Mutating a minibinder against the molybdopterin synthase catalytic subunit

The target is the bacterial molybdopterin synthase catalytic subunit: MTIKICDVAFEPFSEIQTFQNALALNGKFGATSIFIGTMRDFNDGDDVQAMMLEHYDGMTQKQLTKMVTTTKSKWQILDFLIVHRIGEILPNEPIVLVAVWSAHRNEAFEACRYLMEELKANAPFWKLEKLATNQNRWVSKF

The starting binder has 66 residues: QESPMQELLRKQKKSKDPEGGFKVLMALKKKVQRLGNQKYMEELVAKVLSKVKSGEPHEDIVKDLQ

Folding the sequences together gives this model.
Amino acid sequence: MTIKICDVAFEPFSEIQTFQNALALNGKFGATSIFIGTMRDFNDGDDVQAMMLEHYDGMTQKQLTKMVTTTKSKWQILDFLIVHRIGEILPNEPIVLVAVWSAHRNEAFEACRYLMEELKANAPFWKLEKLATNQNRWVSKF
Amino acid sequence: QESPMQELLRKQKKSKDPEGGFKVLMALKKKVQRLGNQKYMEELVAKVLSKVKSGEPHEDIVKDLQ
Repeated sequence: MTIKICDVAFEPFSEIQTFQNALALNGKFGATSIFIGTMRDFNDGDDVQAMMLEHYDGMTQKQLTKMVTTTKSKWQILDFLIVHRIGEILPNEPIVLVAVWSAHRNEAFEACRYLMEELKANAPFWKLEKLATNQNRWVSKF
Repeated sequence: QESPMQELLRKQKKSKDPEGGFKVLMALKKKVQRLGNQKYMEELVAKVLSKVKSGEPHEDIVKDLQ
């Protein structure tokens, strides 16, 4: 199981391929469910120039590990990958990657969906947005 | 220029009680998510920051947010 917190841009499809190549699951998985969240250039009708994602060092990892442990208690998954960006994020840059490997499709879909909903609700990230219409003001959003 | 939310994050990260500081931040996040209103989020952040500055214990702030 792998949870990566990145403060630089990452390439989701490269992360998936590299991780899958390293899996010792040859012939074992029959499904992979993938979610990629990407920074948009708008939110709530405003043009967004940048986003700052803050996190709490050490506690971020603990909270994400707890979410994964809960997800694994609900479904039989073979492995998963989470890569989450922090710091300053620009439009079109990936924010989050969640990938789940399982023997069958139902577990992949359900575990991936559940994990994304838990990340949205309970992940310890705090988002600050810089709007195009306000040169130097950040707008706090959760 | 540091927003009220940025100031709150900085103060809680520097807290002598890092678990308590984290709990305040998570309680605030969950409260804002339940409210679903950015206007009230800003007001709530300002209120929590004021409590932190006045020295209110983290556990009391968490209780007030629940």

Two binder helices cover target Tyr56, Met59, Pro124 and Trp126, and a binder loop reaches target Ser140. All structures and outcomes here are computed predictions, untested by experiment. Each candidate carries mutations in the binder and is compared with the reference, the best design so far.

Problem: Does glutamine in place of Pro18 undermine what the starting design does well?

Solution: No, it is predicted to keep pace, and the reference stays. Either residue hydrogen-bonds to target Tyr56 through its backbone, which may make the side chain unimportant.

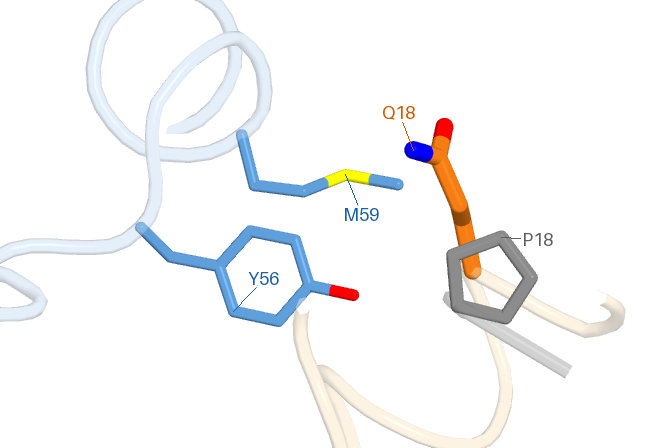
Glutamine in place of Pro18 near target Tyr56 and Met59, with the old side chain gray, the new orange and target residues blue. Only one of the repeated predictions is pictured each time, with dashes for its possible hydrogen bonds; the text goes by what most predictions agree on, which may be fewer bonds.

Problem: Is the candidate with aspartate in place of Met41 worse at binding?

Solution: No, it is predicted to be better and becomes the reference. This loop position gives up touching target Ser140, while binder Gln33 gains a hydrogen bond to that serine's backbone. Binder Leu9 and Pro18 settle against target Trp138 and Tyr56 respectively, so the benefit may be indirect.

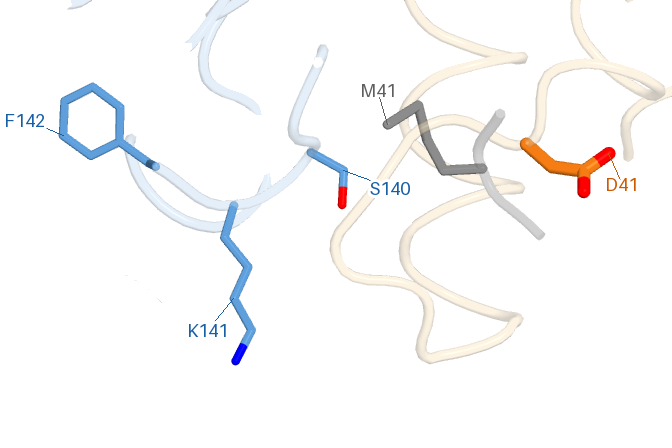
Aspartate in place of Met41, with target Ser140, Lys141 and Phe142.

Problem: Do lysine in place of Leu9 and glutamine in place of Glu19 hurt or help binding?

Solution: They hurt predicted binding. Binder Lys9 leaves target Trp126 and forms a salt bridge with target Glu54, which binder Lys13 loses. Neutral Gln19 cannot keep the bridge to target Lys62. Either mutation could be responsible.

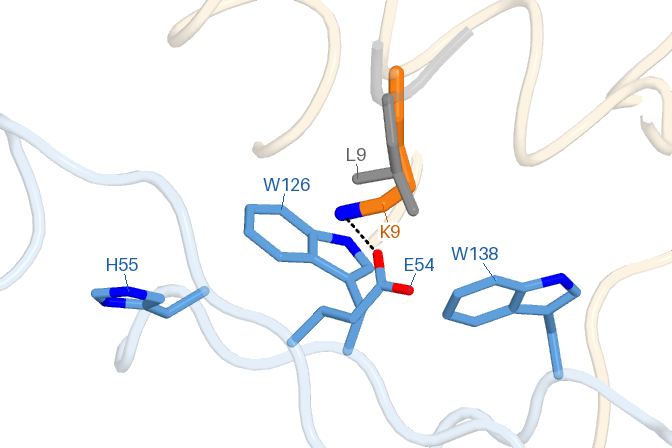
Lysine in place of Leu9, with target Glu54, Trp126 and Trp138.

Problem: Does methionine in place of Tyr40 reduce affinity?

Solution: Yes, predicted affinity falls. The loop's tyrosine lies along target Trp138, Val139 and Ser140, bonding backbone to backbone with the tryptophan. Methionine holds no lasting contact, suggesting that the ring helps seat the loop.

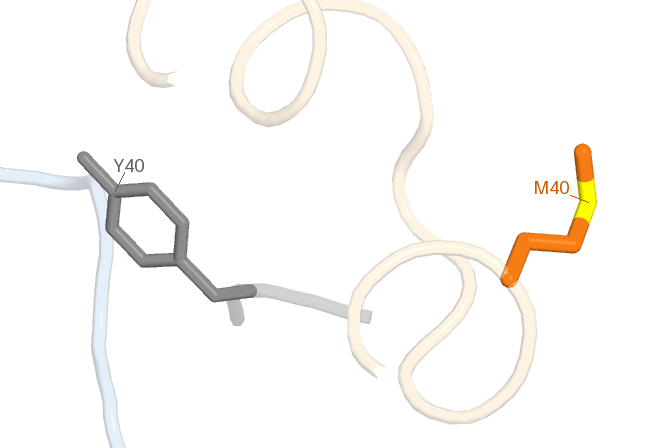
Methionine in place of Tyr40, with the old binder laid onto the new pose.

Problem: Does leucine in place of Gln33 undermine the reference?

Solution: No, modelled binding keeps pace, and the reference stands. The second helix trades a hydrogen bond to the backbone of target Ser140 for packing that extends to target Lys141, apparently an even exchange.

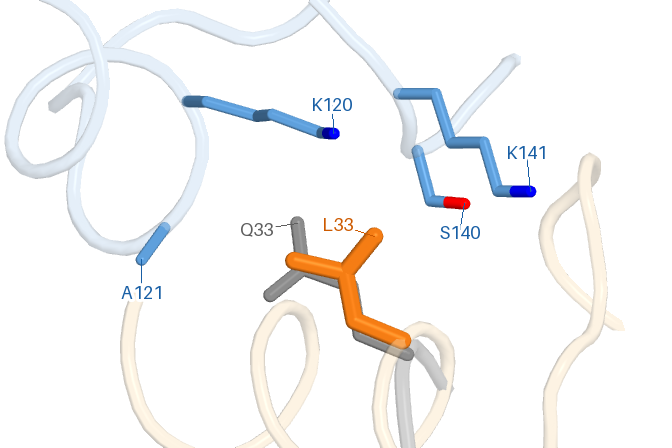
Leucine in place of Gln33, with target Ser140 and Lys141.

Problem: Is binding worse with asparagine in place of Leu9, isoleucine in place of Phe22 and leucine in place of Val32?

Solution: Yes, it is predicted to be far worse, and the binder cannot be placed reliably. In the reference, Phe22 nestles among target Tyr56, Met59, Gln63, Pro124 and Trp126, Leu9 meets target Trp126 and Trp138, and Val32 touches target Ser140. Disrupted hydrophobic packing is plausible, but no single mutation can be blamed.

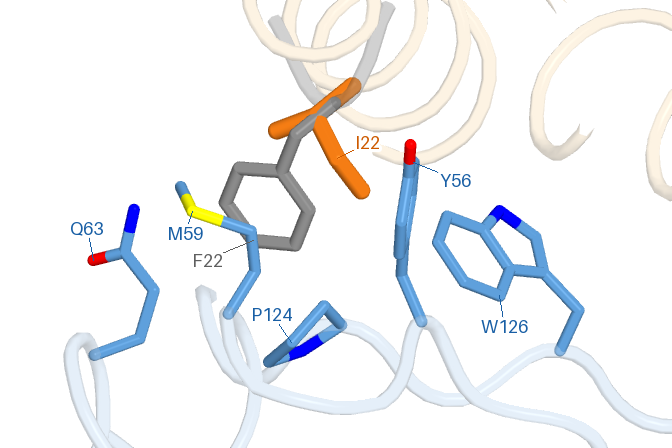
Isoleucine in place of Phe22, with target Tyr56, Met59, Pro124 and Trp126.

Problem: Does phenylalanine in place of both Leu9 and Tyr40 hurt or help?

Solution: It hurts computed binding. Binder Phe40 keeps the tyrosine's contacts and adds target Trp126, but position 9 loses target Trp138, and binder Glu19 loses its salt bridge. The two new rings may fit poorly around the same tryptophans.

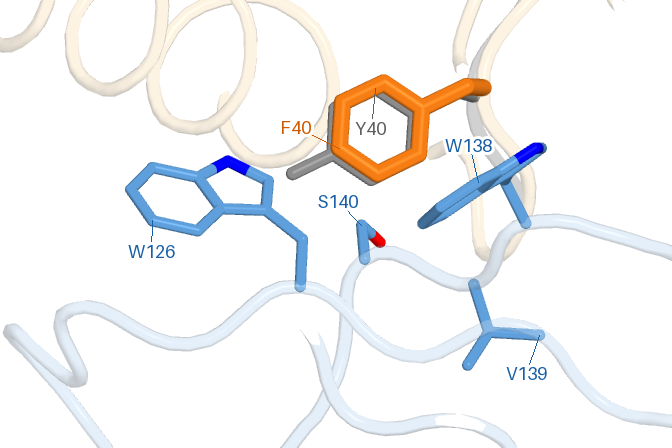
Phenylalanine in place of Tyr40, with target Trp126, Trp138, Val139 and Ser140.

Problem: Do tyrosine in place of Pro18 and valine in place of Tyr40 reduce affinity?

Solution: No, predicted affinity seems steady, and the reference remains. Valine loses the tyrosine's hold on the target, while binder Tyr18 adds contact with target Met59 and a hydrogen bond to the backbone of target Asp57. These gains may offset the loss.

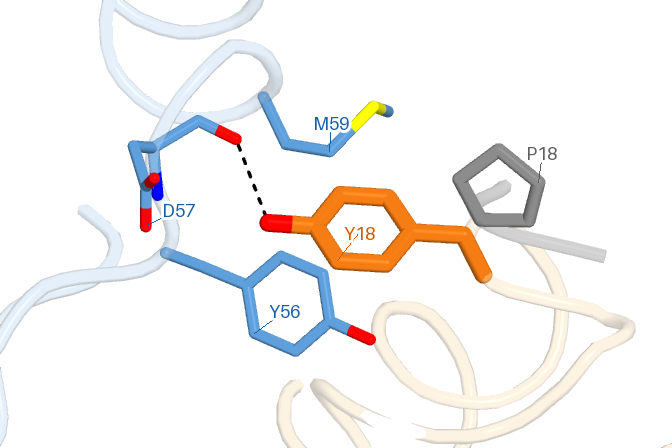
Tyrosine in place of Pro18, with target Tyr56, Asp57 and Met59.

Problem: Do glutamate in place of Gln6 and glutamine in place of Pro18 undermine the reference?

Solution: No, they are predicted to build on it, and both are carried forward. Position 6 still touches target Trp138, position 18 still meets target Tyr56, and binder Glu19 loses its salt bridge. The contacts do not explain the gain.

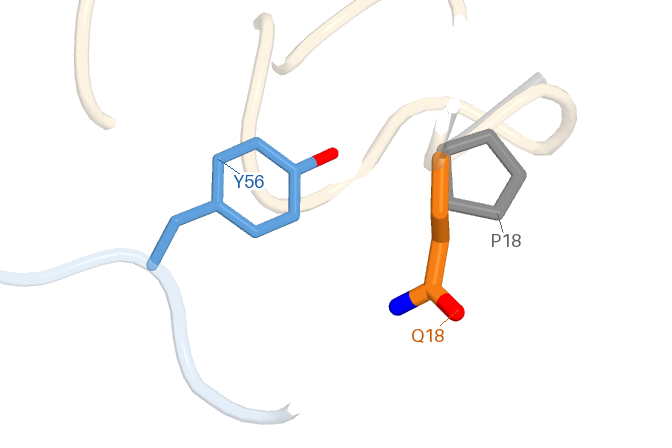
Glutamine in place of Pro18, with target Tyr56.

Problem: Is binding worse with isoleucine in place of Glu6, asparagine in place of Lys30 and aspartate in place of Tyr40?

Solution: Yes, far worse in the prediction. Position 6 shifts from target Trp138 to target Leu128, the shorter Asn30 loses a hydrogen bond to target Asn122, and binder Asp40 finds no stable partner. Losses across both helices and the loop probably add up.

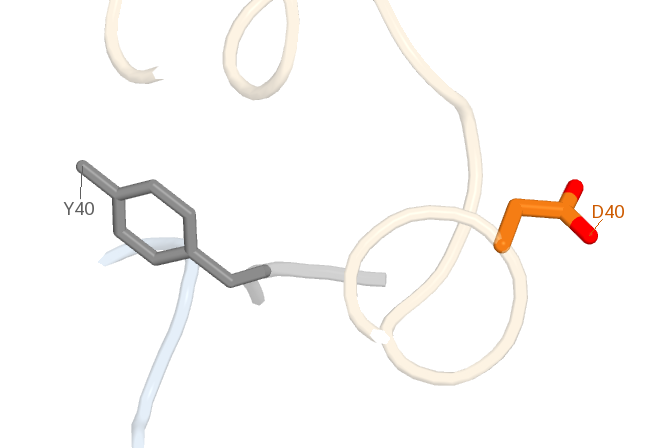
Aspartate in place of Tyr40, with the old binder laid onto the new pose.

Problem: Do serine in place of Gln18 and phenylalanine in place of Tyr40 hurt or help?

Solution: They hurt modelled binding. Both positions keep their contacts and the new ring also reaches target Trp126, though binder Met26 leaves target Pro124. The missing tyrosine hydroxyl may matter, but the contacts give no clear cause.

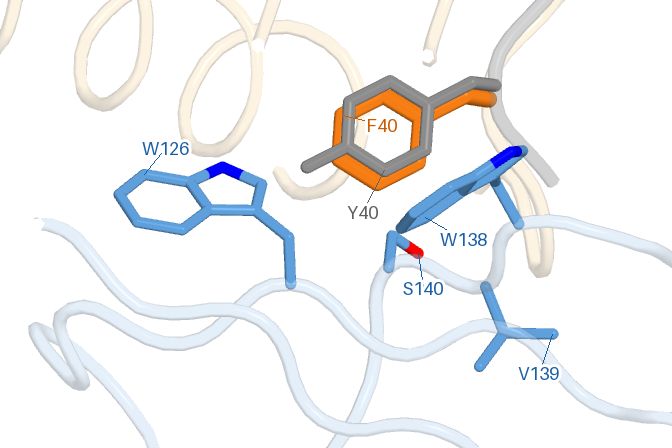
Phenylalanine in place of Tyr40, with target Trp126, Trp138, Val139 and Ser140.

Problem: Do aspartate in place of Lys30 and lysine in place of Gln33 reduce affinity?

Solution: Yes, predicted affinity drops sharply. Binder positions 26 and 30 both lose target Asn122, and position 33 switches its hydrogen bond along the target backbone from Ser140 to Ala121. Aspartate lacks lysine's reach and hydrogen-bond donor, which may contribute.

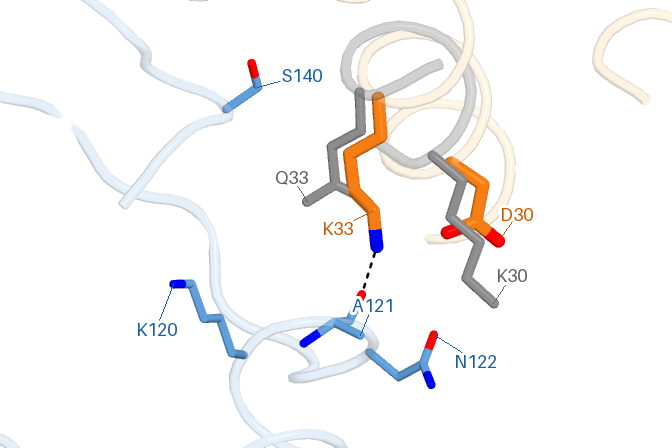
Aspartate in place of Lys30 and lysine in place of Gln33, with target Ala121, Asn122 and Ser140.

Problem: Does phenylalanine in place of both Gln33 and Tyr40 undermine the reference?

Solution: Yes, it is predicted to undermine it severely. Binder Phe40 keeps the tyrosine's contacts, while Phe33 rests against target Ala121 instead of bonding to target Ser140. Leucine loses that bond harmlessly, so ring bulk or the change at position 40 seems a likelier cause.

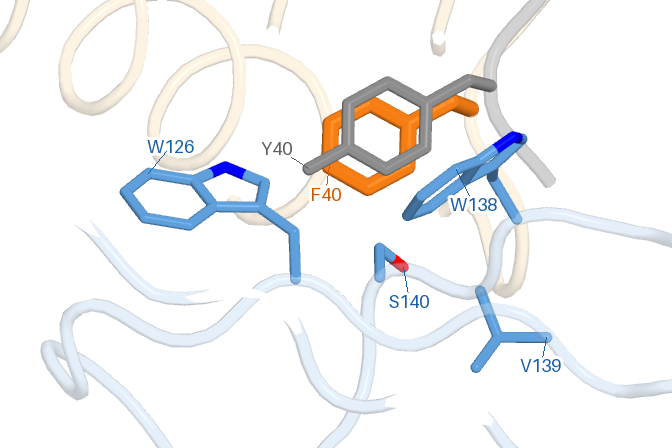
Phenylalanine in place of Tyr40, with target Trp126, Trp138, Val139 and Ser140.

Problem: Is the candidate with glutamate in place of Lys39 worse at binding?

Solution: No, predicted binding is comparable, and the reference is unchanged. Both side chains lie against target Arg137. Reversing the charge creates no salt bridge, perhaps explaining the lack of effect.

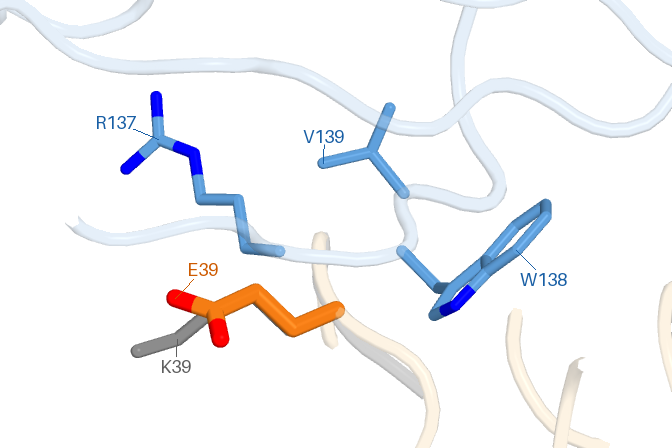
Glutamate in place of Lys39, with target Arg137, Trp138 and Val139.

Problem: Do threonine in place of Glu6, glycine in place of Gln12 and glutamate in place of Lys39 hurt or help?

Solution: They help predicted binding, and this candidate becomes the reference. Binder Thr6 hydrogen-bonds to target Trp138, where glutamate only makes contact. Gly12 just grazes target Tyr56, which now bonds to the binder backbone at position 9 instead of 12 and 18. Glu39 stays against target Arg137 and makes no difference alone, so the gain probably involves the first helix.

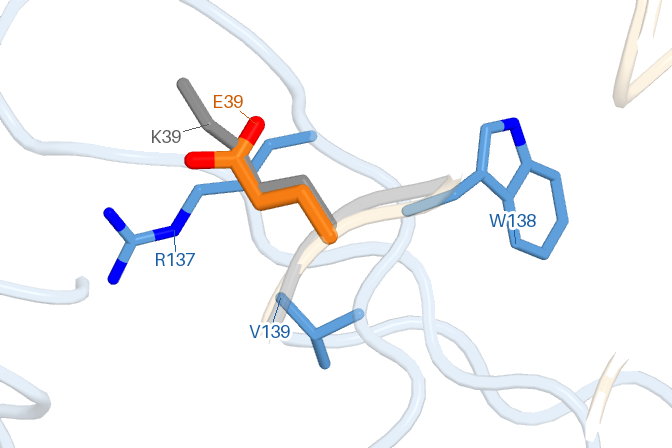
Glutamate in place of Lys39, with target Arg137, Trp138 and Val139.

Problem: Does arginine in place of Gly12 reduce affinity?

Solution: Yes, expected affinity falls steeply, and no trustworthy bound arrangement emerges. Glycine takes little room beside target Tyr56. Since glutamine also fits in earlier designs, arginine's greater length or positive charge may be the trouble.

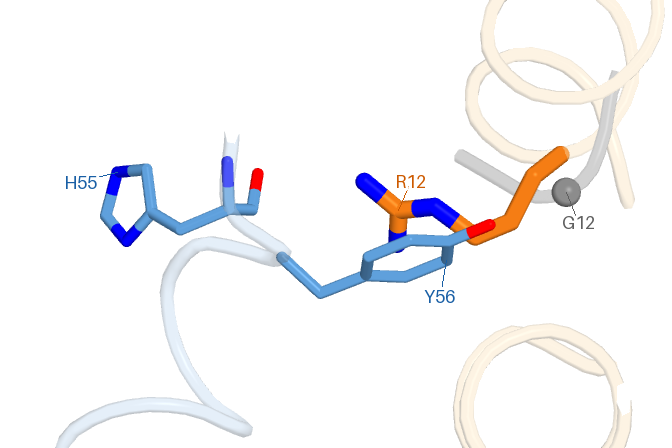
Arginine in place of Gly12, laid onto the earlier design's pose, with target His55 and Tyr56.

Problem: Does methionine in place of Lys29 undermine the reference?

Solution: Yes, it undermines predicted binding. Methionine still lies against target Trp126 but cannot donate lysine's hydrogen bonds to the backbone of target Ala123 and Phe125, which likely explains the decline.

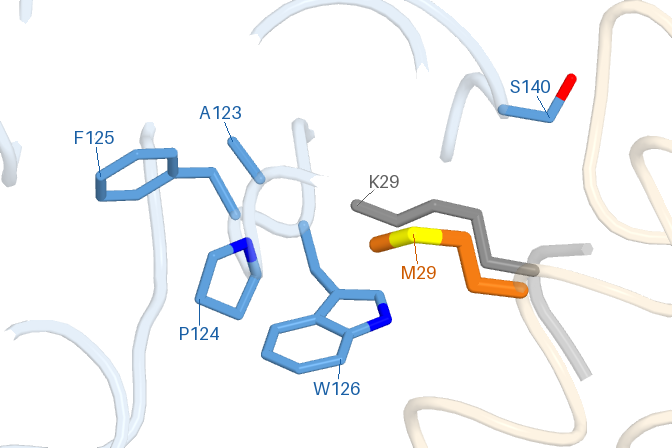
Methionine in place of Lys29, with target Ala123, Phe125 and Trp126.

The best design carries Thr6, Gly12, Gln18, Glu39 and Asp41, and is predicted to bind far better than the start, with a confidently modelled interface: QESPMTELLRKGKKSKDQEGGFKVLMALKKKVQRLGNQEYDEELVAKVLSKVKSGEPHEDIVKDLQ

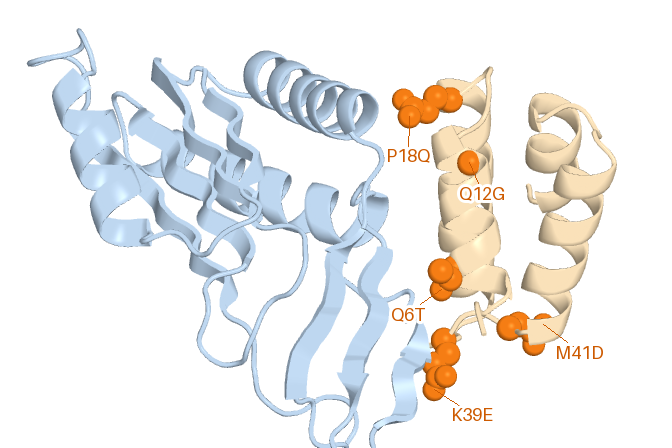
The final complex, with the target pale blue, the binder pale orange and side chains that differ from the start as orange spheres.

The predictions favor a hydrophobic centre, with binder Leu9, Phe22, Leu25 and Met26 covering the patch around target Tyr56 and Trp126. Around it they favor polar partners: binder Lys29 for the target backbone, Lys30 for target Asn122 and Lys13 for target Glu54. In the binder loop they prefer tyrosine at 40, lying along target Trp138 to Ser140, and aspartate over methionine at 41. Binder Thr6 and Gly12 are supported only in combination, while positions 18, 33 and 39 tolerate some variety.

The predictions argue against arginine at binder position 12 and methionine at 29 or 40. On the less certain evidence of combined mutations, they also disfavor replacing Leu9 or Phe22, shortening Lys30, and putting phenylalanine at 33 or 40.